Target, a phosphoesterase from Eubacteriales: MYKIGVISDTHGLLREEVMSQLEDCQLILHAGDINKPEILTTLERIAPLKVVRGNNDKGEWAEALPEQLRFTVEGKNFFMVHNKKDFIKDRTGIDVMICGHSHKYSCNLEGETYVLNPGSCGKRRFDLAITMAILTINQGQMEIKQIDLPH

Starting minibinder: MELRVMDVEITVKARPESLFSEAFYAYKAIRFLPPGSEPVKVEARRREEGGRITYRFRIYYIPPEELRRQ

A model of the two together, with the target as the first chain:
């Protein structure tokens, strides 16, 4: 079983509860709006990290960050970008499309592609829940679980 | 021994004074391989569109389970 932690929109706050959920993951995905480079350093100590730049990520550390990534993990094809408006139109061969930005968790199967927003696991914005996703791949079978965090 | 292939696409904002080259992003793409993999060859394609550069890297590699021998 291959376990992936999917987070977004930390906005300068990496909660201990988030790190606890990530401890046994083999890979961490961060969909942007990190706001502090120290968060990336901390996450990389837990597991390999793939990250895209969000609209609020500024400064020299952020200039190197990809705006978009497409990659394969455990036979599944991933696409990640911070804002859903920047999704590519042709989803052929993509198993999971990941975004952030809205701070609202969603996970829908659209055709053969999961469209996932893990929500925000950082600073709380009004009434929005604090969330992340755990994605597991087991013998080619993929499951995506929403994790609601205390706030 | 059969090489495995991983395709990685990285899209960045095109900047006139960028310090980050194709080689820099190729190195970042190699880090997408399973830990302990041995990269053998990297092929790169570059496309510039809409103020962005997309690099597509095709990485030929030996996975860690193939490298483990007694």
């Amino acid at each position: 079983m291959y376990k992936i932690g999917v987070i977004s929109d930390t906005h300068g706050l990496l909660r201990e509860e988030v790190m606890s959920q990530l401890e046994d993951c083999q890979l961490i995905l961060h969909a942007g709006d990190i706001n502090k480079p120290e968060i990336l350093t901390t996450l990389e100590r837990i597991a390999p990290l793939k990250v895209v730049r969000g609209n609020n990520d500024k400064g020299e550390w952020a200039e190197a960050l990809p705006e978009q990534l497409r990659f394969t993990v455990e036979g599944k094809n991933f696409f990640m970008v911070h804002n859903k408006k920047d999704f590519i139109k042709d989803r052929t061969g993509i198993d999971v499309m990941i975004c952030g930005h809205s701070h609202k968790y969603s996970c829908n199967l659209e055709g053969e592609t999961y469209v996932l927003n893990p929500g925000s696991c950082g600073k709380r914005r009004f009434d929005l829940a604090i969330t992340m996703a755990i994605l597991t791949i087991n013998q080619g079978q993929m499951e995506i679980k929403q994790i609601d965090l205390p706030h | 021994m059969e090489l495995r292939v991983m395709d990685v696409e990285i899209t960045v904002k095109a900047r006139p004074e960028s310090l980050f080259s194709e080689a820099f992003y190729a190195y970042k793409a190699i880090r997408f391989l399973p830990p302990g993999s041995e990269p053998v060859k990297v092929e790169a394609r570059r496309r510039e569109e809409g103020g962005r550069i997309t690099y597509r890297f095709r990485i030929y590699y030996i996975p860690p389970e193939e490298l483990r021998r007694q």

All structures here are predicted, and every effect on binding is computed from the modelled interface rather than measured.

## Mutant 1

The binder substitutions E9→N and Y25→F give a predicted loss against the starting design, which remains the incumbent. On strand 1, N9 keeps the backbone hydrogen bond and packing that E9 has with target R70. On helix 1, Y25 hydrogen-bonds to the backbone of target A64, whereas F25 has no hydroxyl and only grazes it. That missing bond is the likelier cost, though the substitutions are not tested separately.

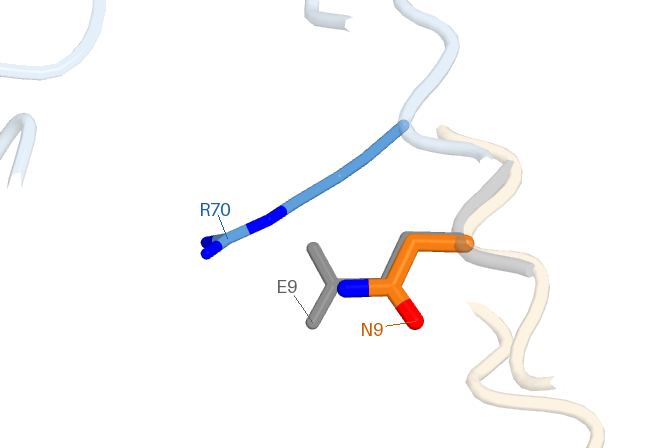
Binder E9→N beside target R70, with the old side chain gray, the new one orange and the target blue. Only one of the repeated predictions is pictured each time, with dashes for its possible hydrogen bonds; the discussion ignores those that don't recur across predictions.

## Mutant 2

With M6→Q and R31→G, the binder comes out ahead in the prediction. M6 on strand 1 hardly reaches target T72, but the glutamine amide hydrogen-bonds to its backbone. R31 on helix 1 has no stable partner, while the backbone of G31 hydrogen-bonds to target K50. Removing a positive side chain near that lysine may also help. Either change could be responsible, and both enter the incumbent.

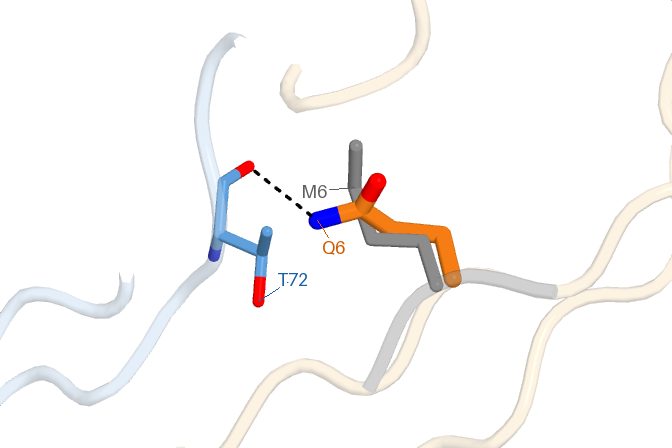
Binder M6→Q with target T72.

## Mutant 3

T11→S with F32→R is predicted to be severely damaging. In the incumbent, T11 pairs its backbone with target E67 and Q68, and F32 on helix 1 rests against target K50, L69 and F71. The mutant cannot be placed reliably, so its contacts are unknown. Arginine plausibly suits this largely nonpolar patch poorly, especially with a lysine beside it.

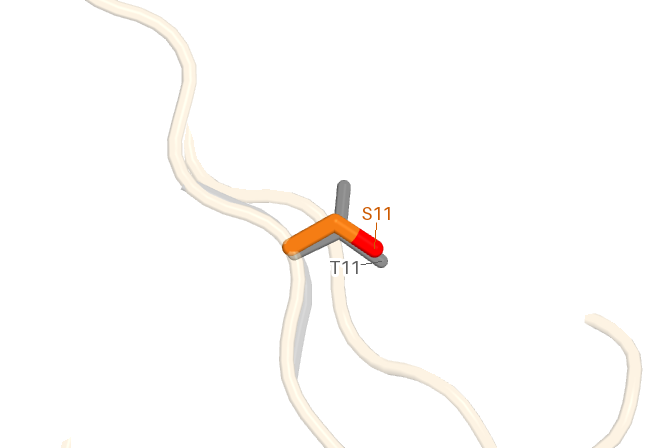
Binder T11→S, with the old binder overlaid on the new pose and no target residue near enough to draw.

## Mutant 4

The calculation strongly disfavors T11→H together with R15→D. H11 preserves the backbone pairing with target E67 and Q68 and even adds a hydrogen bond to Q68, so its contacts do not explain the loss. In the binder loop, R15 lies near the positive target R53, and D15 lies near the negative target E63. Reversing the charge seems to exchange one repulsion for another, possibly a worse one.

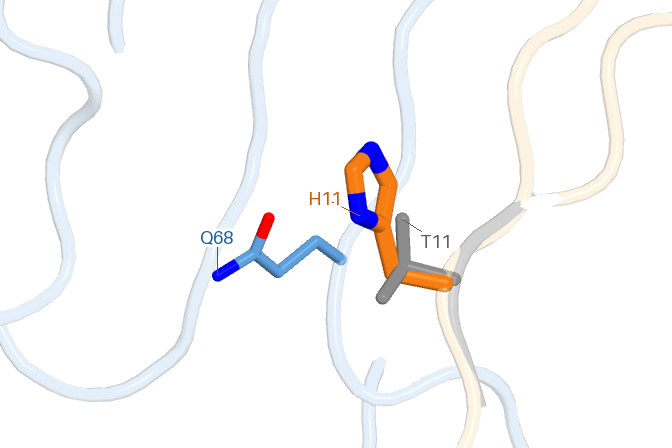
Binder T11→H next to target Q68.

## Mutant 5

Q6→L and I10→F, both on strand 1, come out behind in the prediction. Leucine cannot make the side-chain hydrogen bond from Q6 to target T72. F10 lies against target P66 and L69 as isoleucine does, and binder V12 gains contact with P66, but binder G31 loses its bond to target K50. The added nonpolar contact apparently fails to repay the lost hydrogen bonds.

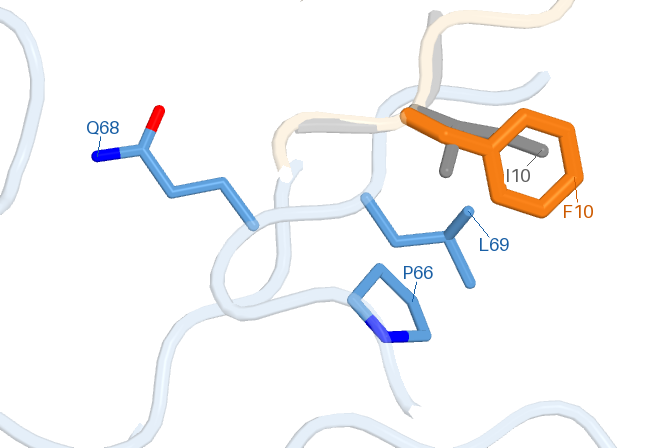
Binder I10→F among target P66, Q68 and L69.

## Mutant 6

Combining G31→D and F32→P on helix 1 produces a large predicted loss. No dependable binding mode emerges. In the incumbent, G31 bonds to target K50 and the F32 ring covers target K50, L69 and F71. Proline offers much less surface and lacks the backbone NH that helices use, so it may both uncover the patch and distort the helix. The aspartate's share is unknown.

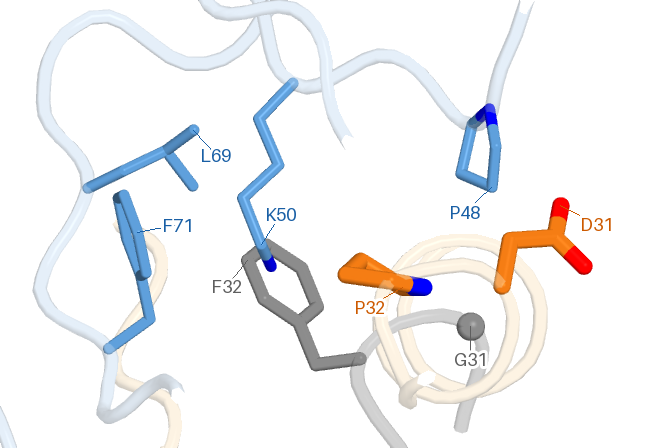
Binder F32→P and G31→D with target P48, K50, L69 and F71.

## Mutant 7

Q6→L, now paired with I10→E, is predicted to be highly deleterious, and the binder's position becomes uncertain. This sequence differs from mutant 5 only at position 10, so glutamate fares worse there than phenylalanine. I10 sits against target P66 and L69, where a carboxylate would probably shed water without finding a compensating partner.

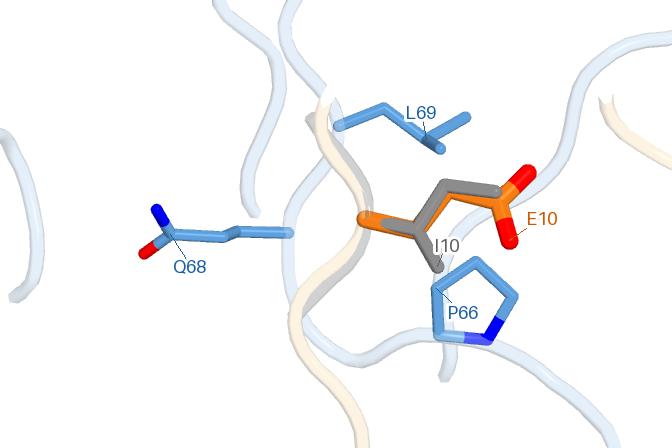
Binder I10→E near target P66, Q68 and L69.

## Mutant 8

Y25→W and K28→Q on helix 1 are favored by the calculation, and both join the incumbent. The tyrosine's hydrogen bond to target A64 gives way to an indole spread across target A64, L65 and P66. Position 28 has no lasting contact either way, which suggests that the broader ring drives the gain.

Elsewhere, binder T11 gains a hydrogen bond to target Q68, and binder K13 and R15 settle against target E67 and E63 respectively. Binder I10 loses touch with target P66.

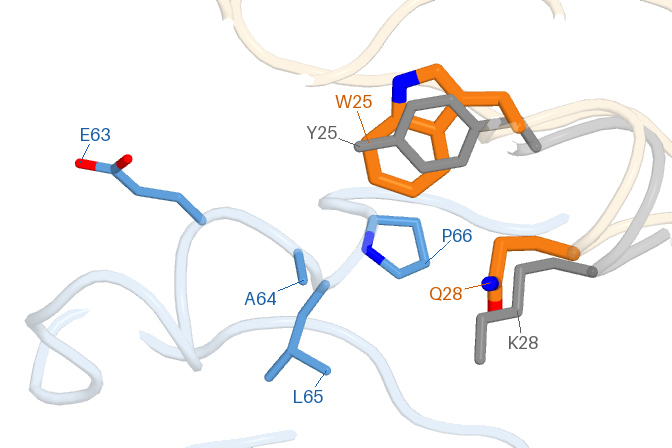
Binder Y25→W and K28→Q with target E63, A64, L65 and P66.

## Mutant 9

T11→Y plus F20→R falls far behind in the prediction. Y11 retains the strand pairing and reaches target F79, but gives up the extra hydrogen bond to target Q68. In the loop, F20 covers target E63 and A64, while R20 touches only A64. Binder R15 also leaves target E63, and binder R52 loses its salt bridge to target E67. These scattered losses seem to outweigh the tyrosine's longer reach.

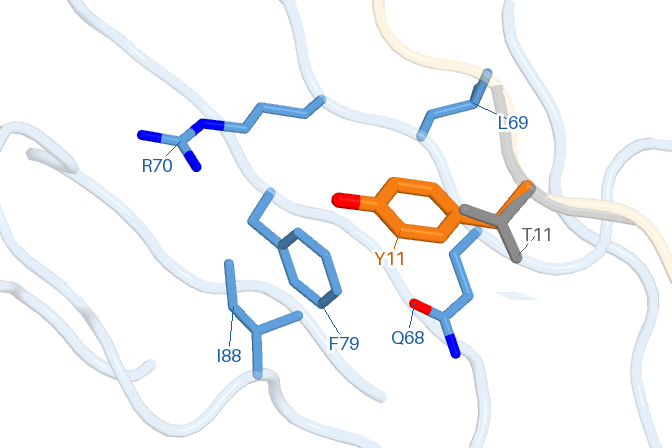
Binder T11→Y with target Q68, L69, R70, F79 and I88.

## Mutant 10

The pair V12→A and R52→Y is predicted to be neutral, so the incumbent stands. V12 only skims target P66 and E67, leaving alanine little to lose. On strand 3, R52 forms salt bridges with target E67 and D86, whereas Y52 simply leans on E67. The ring may compensate, or the salt bridges may be worth little, as is common near solvent.

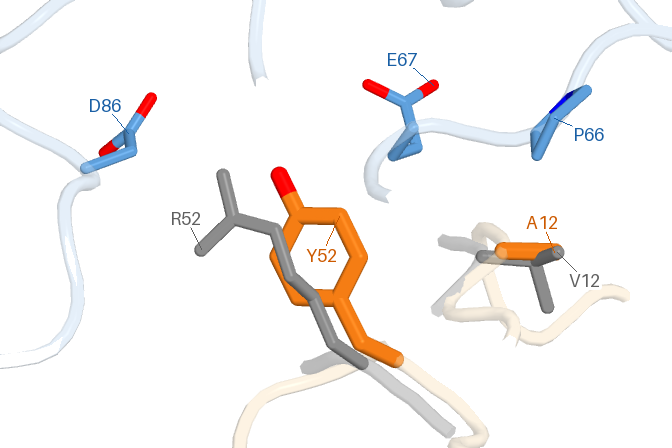
Binder R52→Y and V12→A with target P66, E67 and D86.

## Mutant 11

A large predicted loss follows from I10→Y and F32→Y. Y10 keeps contact with target L69 and adds P66. Y32, however, touches only target K50, abandoning L69 and F71. Binder G31 loses its bond to K50, and binder E9 its packing against target R70. A hydroxyl may be hard to accommodate in the nonpolar patch, although extra bulk at position 10 could also displace the ring.

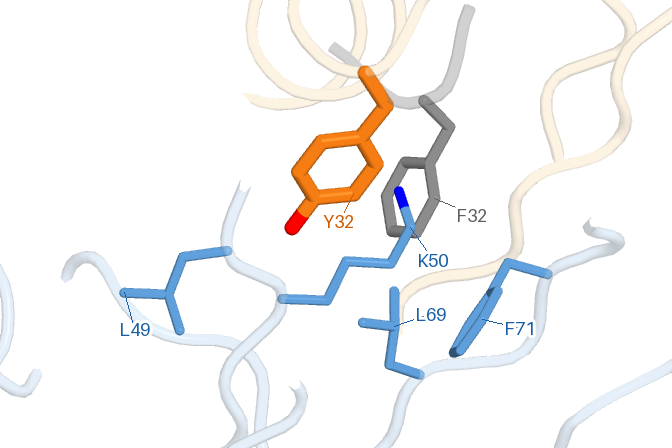
Binder F32→Y beside target L49, K50, L69 and F71.

## Mutant 12

E9→D, T11→D and F32→R together are heavily disfavored by the calculation. The modelled complex is too uncertain for contacts to be read. Aspartate is a poor strand former and may weaken the pairing of positions 9 and 11 with target R70, E67 and Q68. Arginine again replaces the ring that covers target L69 and F71, as in mutant 3, though neither mutant isolates it.

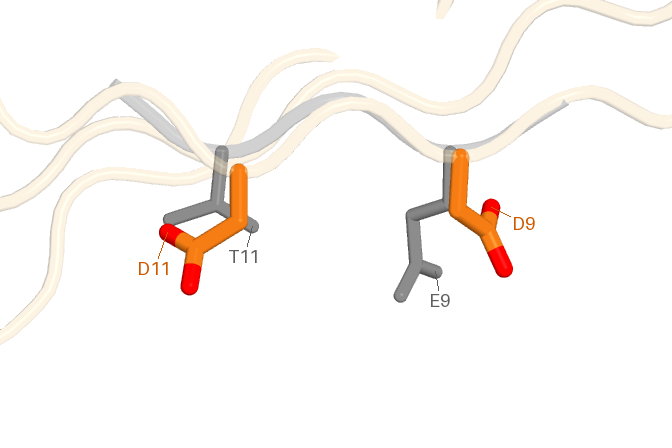
Binder T11→D and E9→D, with the old binder superposed on the new pose and no target residue close enough to show.

## Mutant 13

K13→Y with F32→Y is predicted to be very damaging. Y13 on strand 1 lies against target E67 much as lysine does. Y32 keeps target K50 and L69 but loses F71, and the binder shifts. The hydrogen bonds from binder G31 to target K50 and from the T11 side chain to target Q68 disappear, as does R15's contact with target E63. Both mutants carrying Y32 lose F71, which points to the hydroxyl as the shared problem.

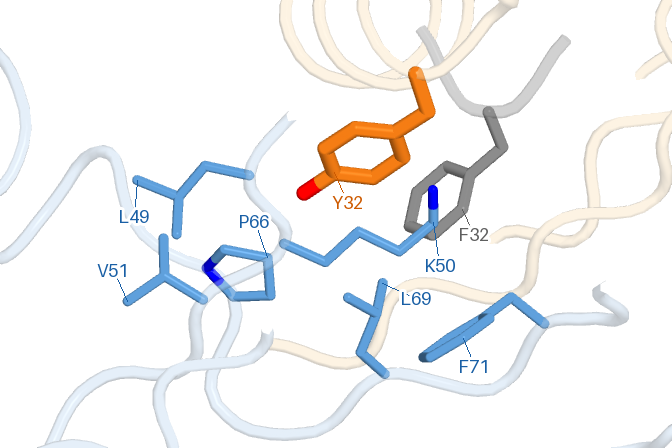
Binder F32→Y with target L49, K50, V51, P66, L69 and F71.

## Mutant 14

Carrying F20→Y and W25→V, the binder comes out far behind in the prediction. Neither new side chain holds on to the target, whereas the old rings together cover target E63 through P66. Valine is probably too short to replace the indole. Binder Q28 picks up a hydrogen bond to the backbone of target A64 and I10 regains target P66, apparently too little compensation, while binder K13 leaves target E67.

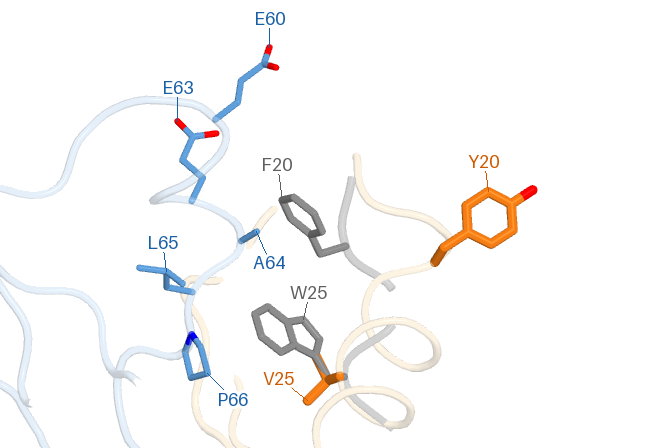
Binder W25→V and F20→Y with target E60, E63, A64, L65 and P66.

## Mutant 15

S21→L and W25→L are predicted to be deleterious. Loop position 21 makes no persistent contact before or after, and L25 loses the tryptophan's hold on target A64, L65 and P66. Among the surrounding adjustments, binder R15 bonds to the backbone of target E63, while T11 loses its extra bond to target Q68. Hydrophobicity alone seems insufficient at position 25 without the reach of a large ring.

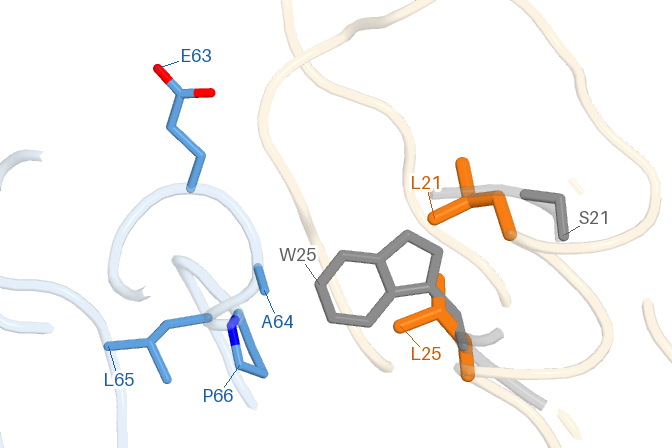
Binder W25→L and S21→L with target E63, A64, L65 and P66.

## Mutant 16

T11→S, K13→P and W25→V amount to a large predicted loss. S11 reproduces threonine's contacts with target E67 and Q68, and P13 still touches E67. V25 again fails to engage the target, and binder R15 leaves target E63. Losing the indole is the most visible explanation, though proline may also strain strand 1.

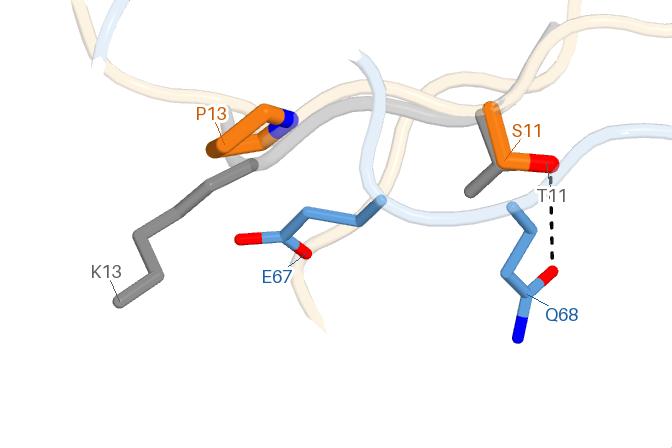
Binder T11→S and K13→P alongside target E67 and Q68.

## Mutant 17

The calculation sharply disfavors E9→A, I10→R and K13→R, all on strand 1, and finds no trustworthy placement for the binder. The original residues contact target R70, L69 and E67 respectively. R10 is the leading suspect because, like glutamate in mutant 7, it puts a charge against a nonpolar surface. Removing the acid beside target R70 could add to the cost.

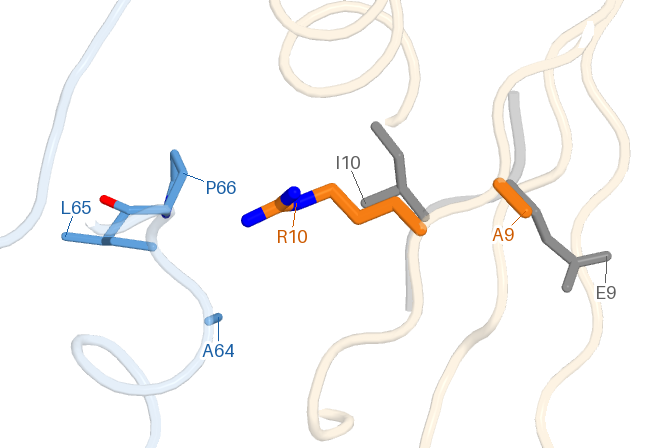
Binder I10→R and E9→A, with the old binder overlaid on the new pose and target A64, L65 and P66 drawn.

## Mutant 18

The loop substitutions R15→V, E17→D and L19→Q are predicted to be advantageous, and all pass into the incumbent. L19 only brushes target E60, whereas Q19 lies against it and forms a hydrogen bond, as suits an amide beside an acidic residue. V15 gives up contact with target E63 but removes a positive charge near target R53. Position 17 stays out of steady contact.

The new bond and the relieved repulsion may both contribute. The gain comes even though binder T11 loses its extra bond to target Q68 and binder K13 leaves target E67.

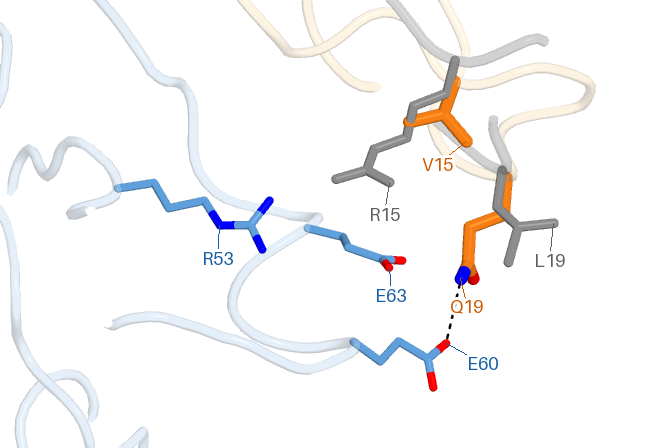
Binder R15→V and L19→Q with target R53, E60 and E63.

## Final design

Mutant 18 is the best overall: MELRVQDVEITVKAVPDSQFSEAFWAYQAIGFLPPGSEPVKVEARRREEGGRITYRFRIYYIPPEELRRQ

It carries M6→Q, R15→V, E17→D, L19→Q, Y25→W, K28→Q and R31→G. It comes out far ahead of the starting design in the prediction, with a confidently modelled interface.

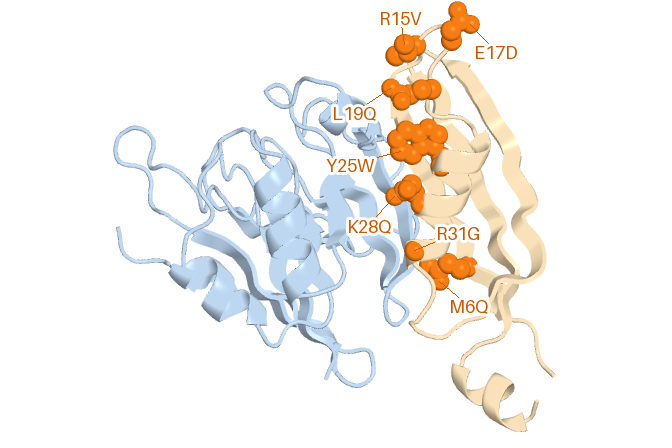
The final complex, with the target pale blue, the binder pale orange and the side chains that differ from the start as orange spheres.

## What the target wants

The predictions favor a binder strand whose backbone pairs with target R70 through position 9 and with target E67 and Q68 through position 11. Between them, a moderately sized nonpolar residue, I10, suits target L69.

They also favor aromatic side chains around that strand: F32 against target K50, L69 and F71, W25 across target A64 to P66, and F20 and F24 around target A64. Polar contacts complete the favored interface, with Q6 bonding to the backbone of target T72, Q19 to target E60 and the G31 backbone to target K50. An uncharged residue appears suitable at position 15, near the oppositely charged target R53 and E63. The salt bridge from binder R52 to target E67 looks replaceable.

The predictions disfavor charge or an aromatic ring at position 10, tyrosine, arginine or proline at 32, aliphatic residues at 25, and the tested replacements of T11 and F20. Every mutant combines substitutions, so these preferences for single positions remain inferences.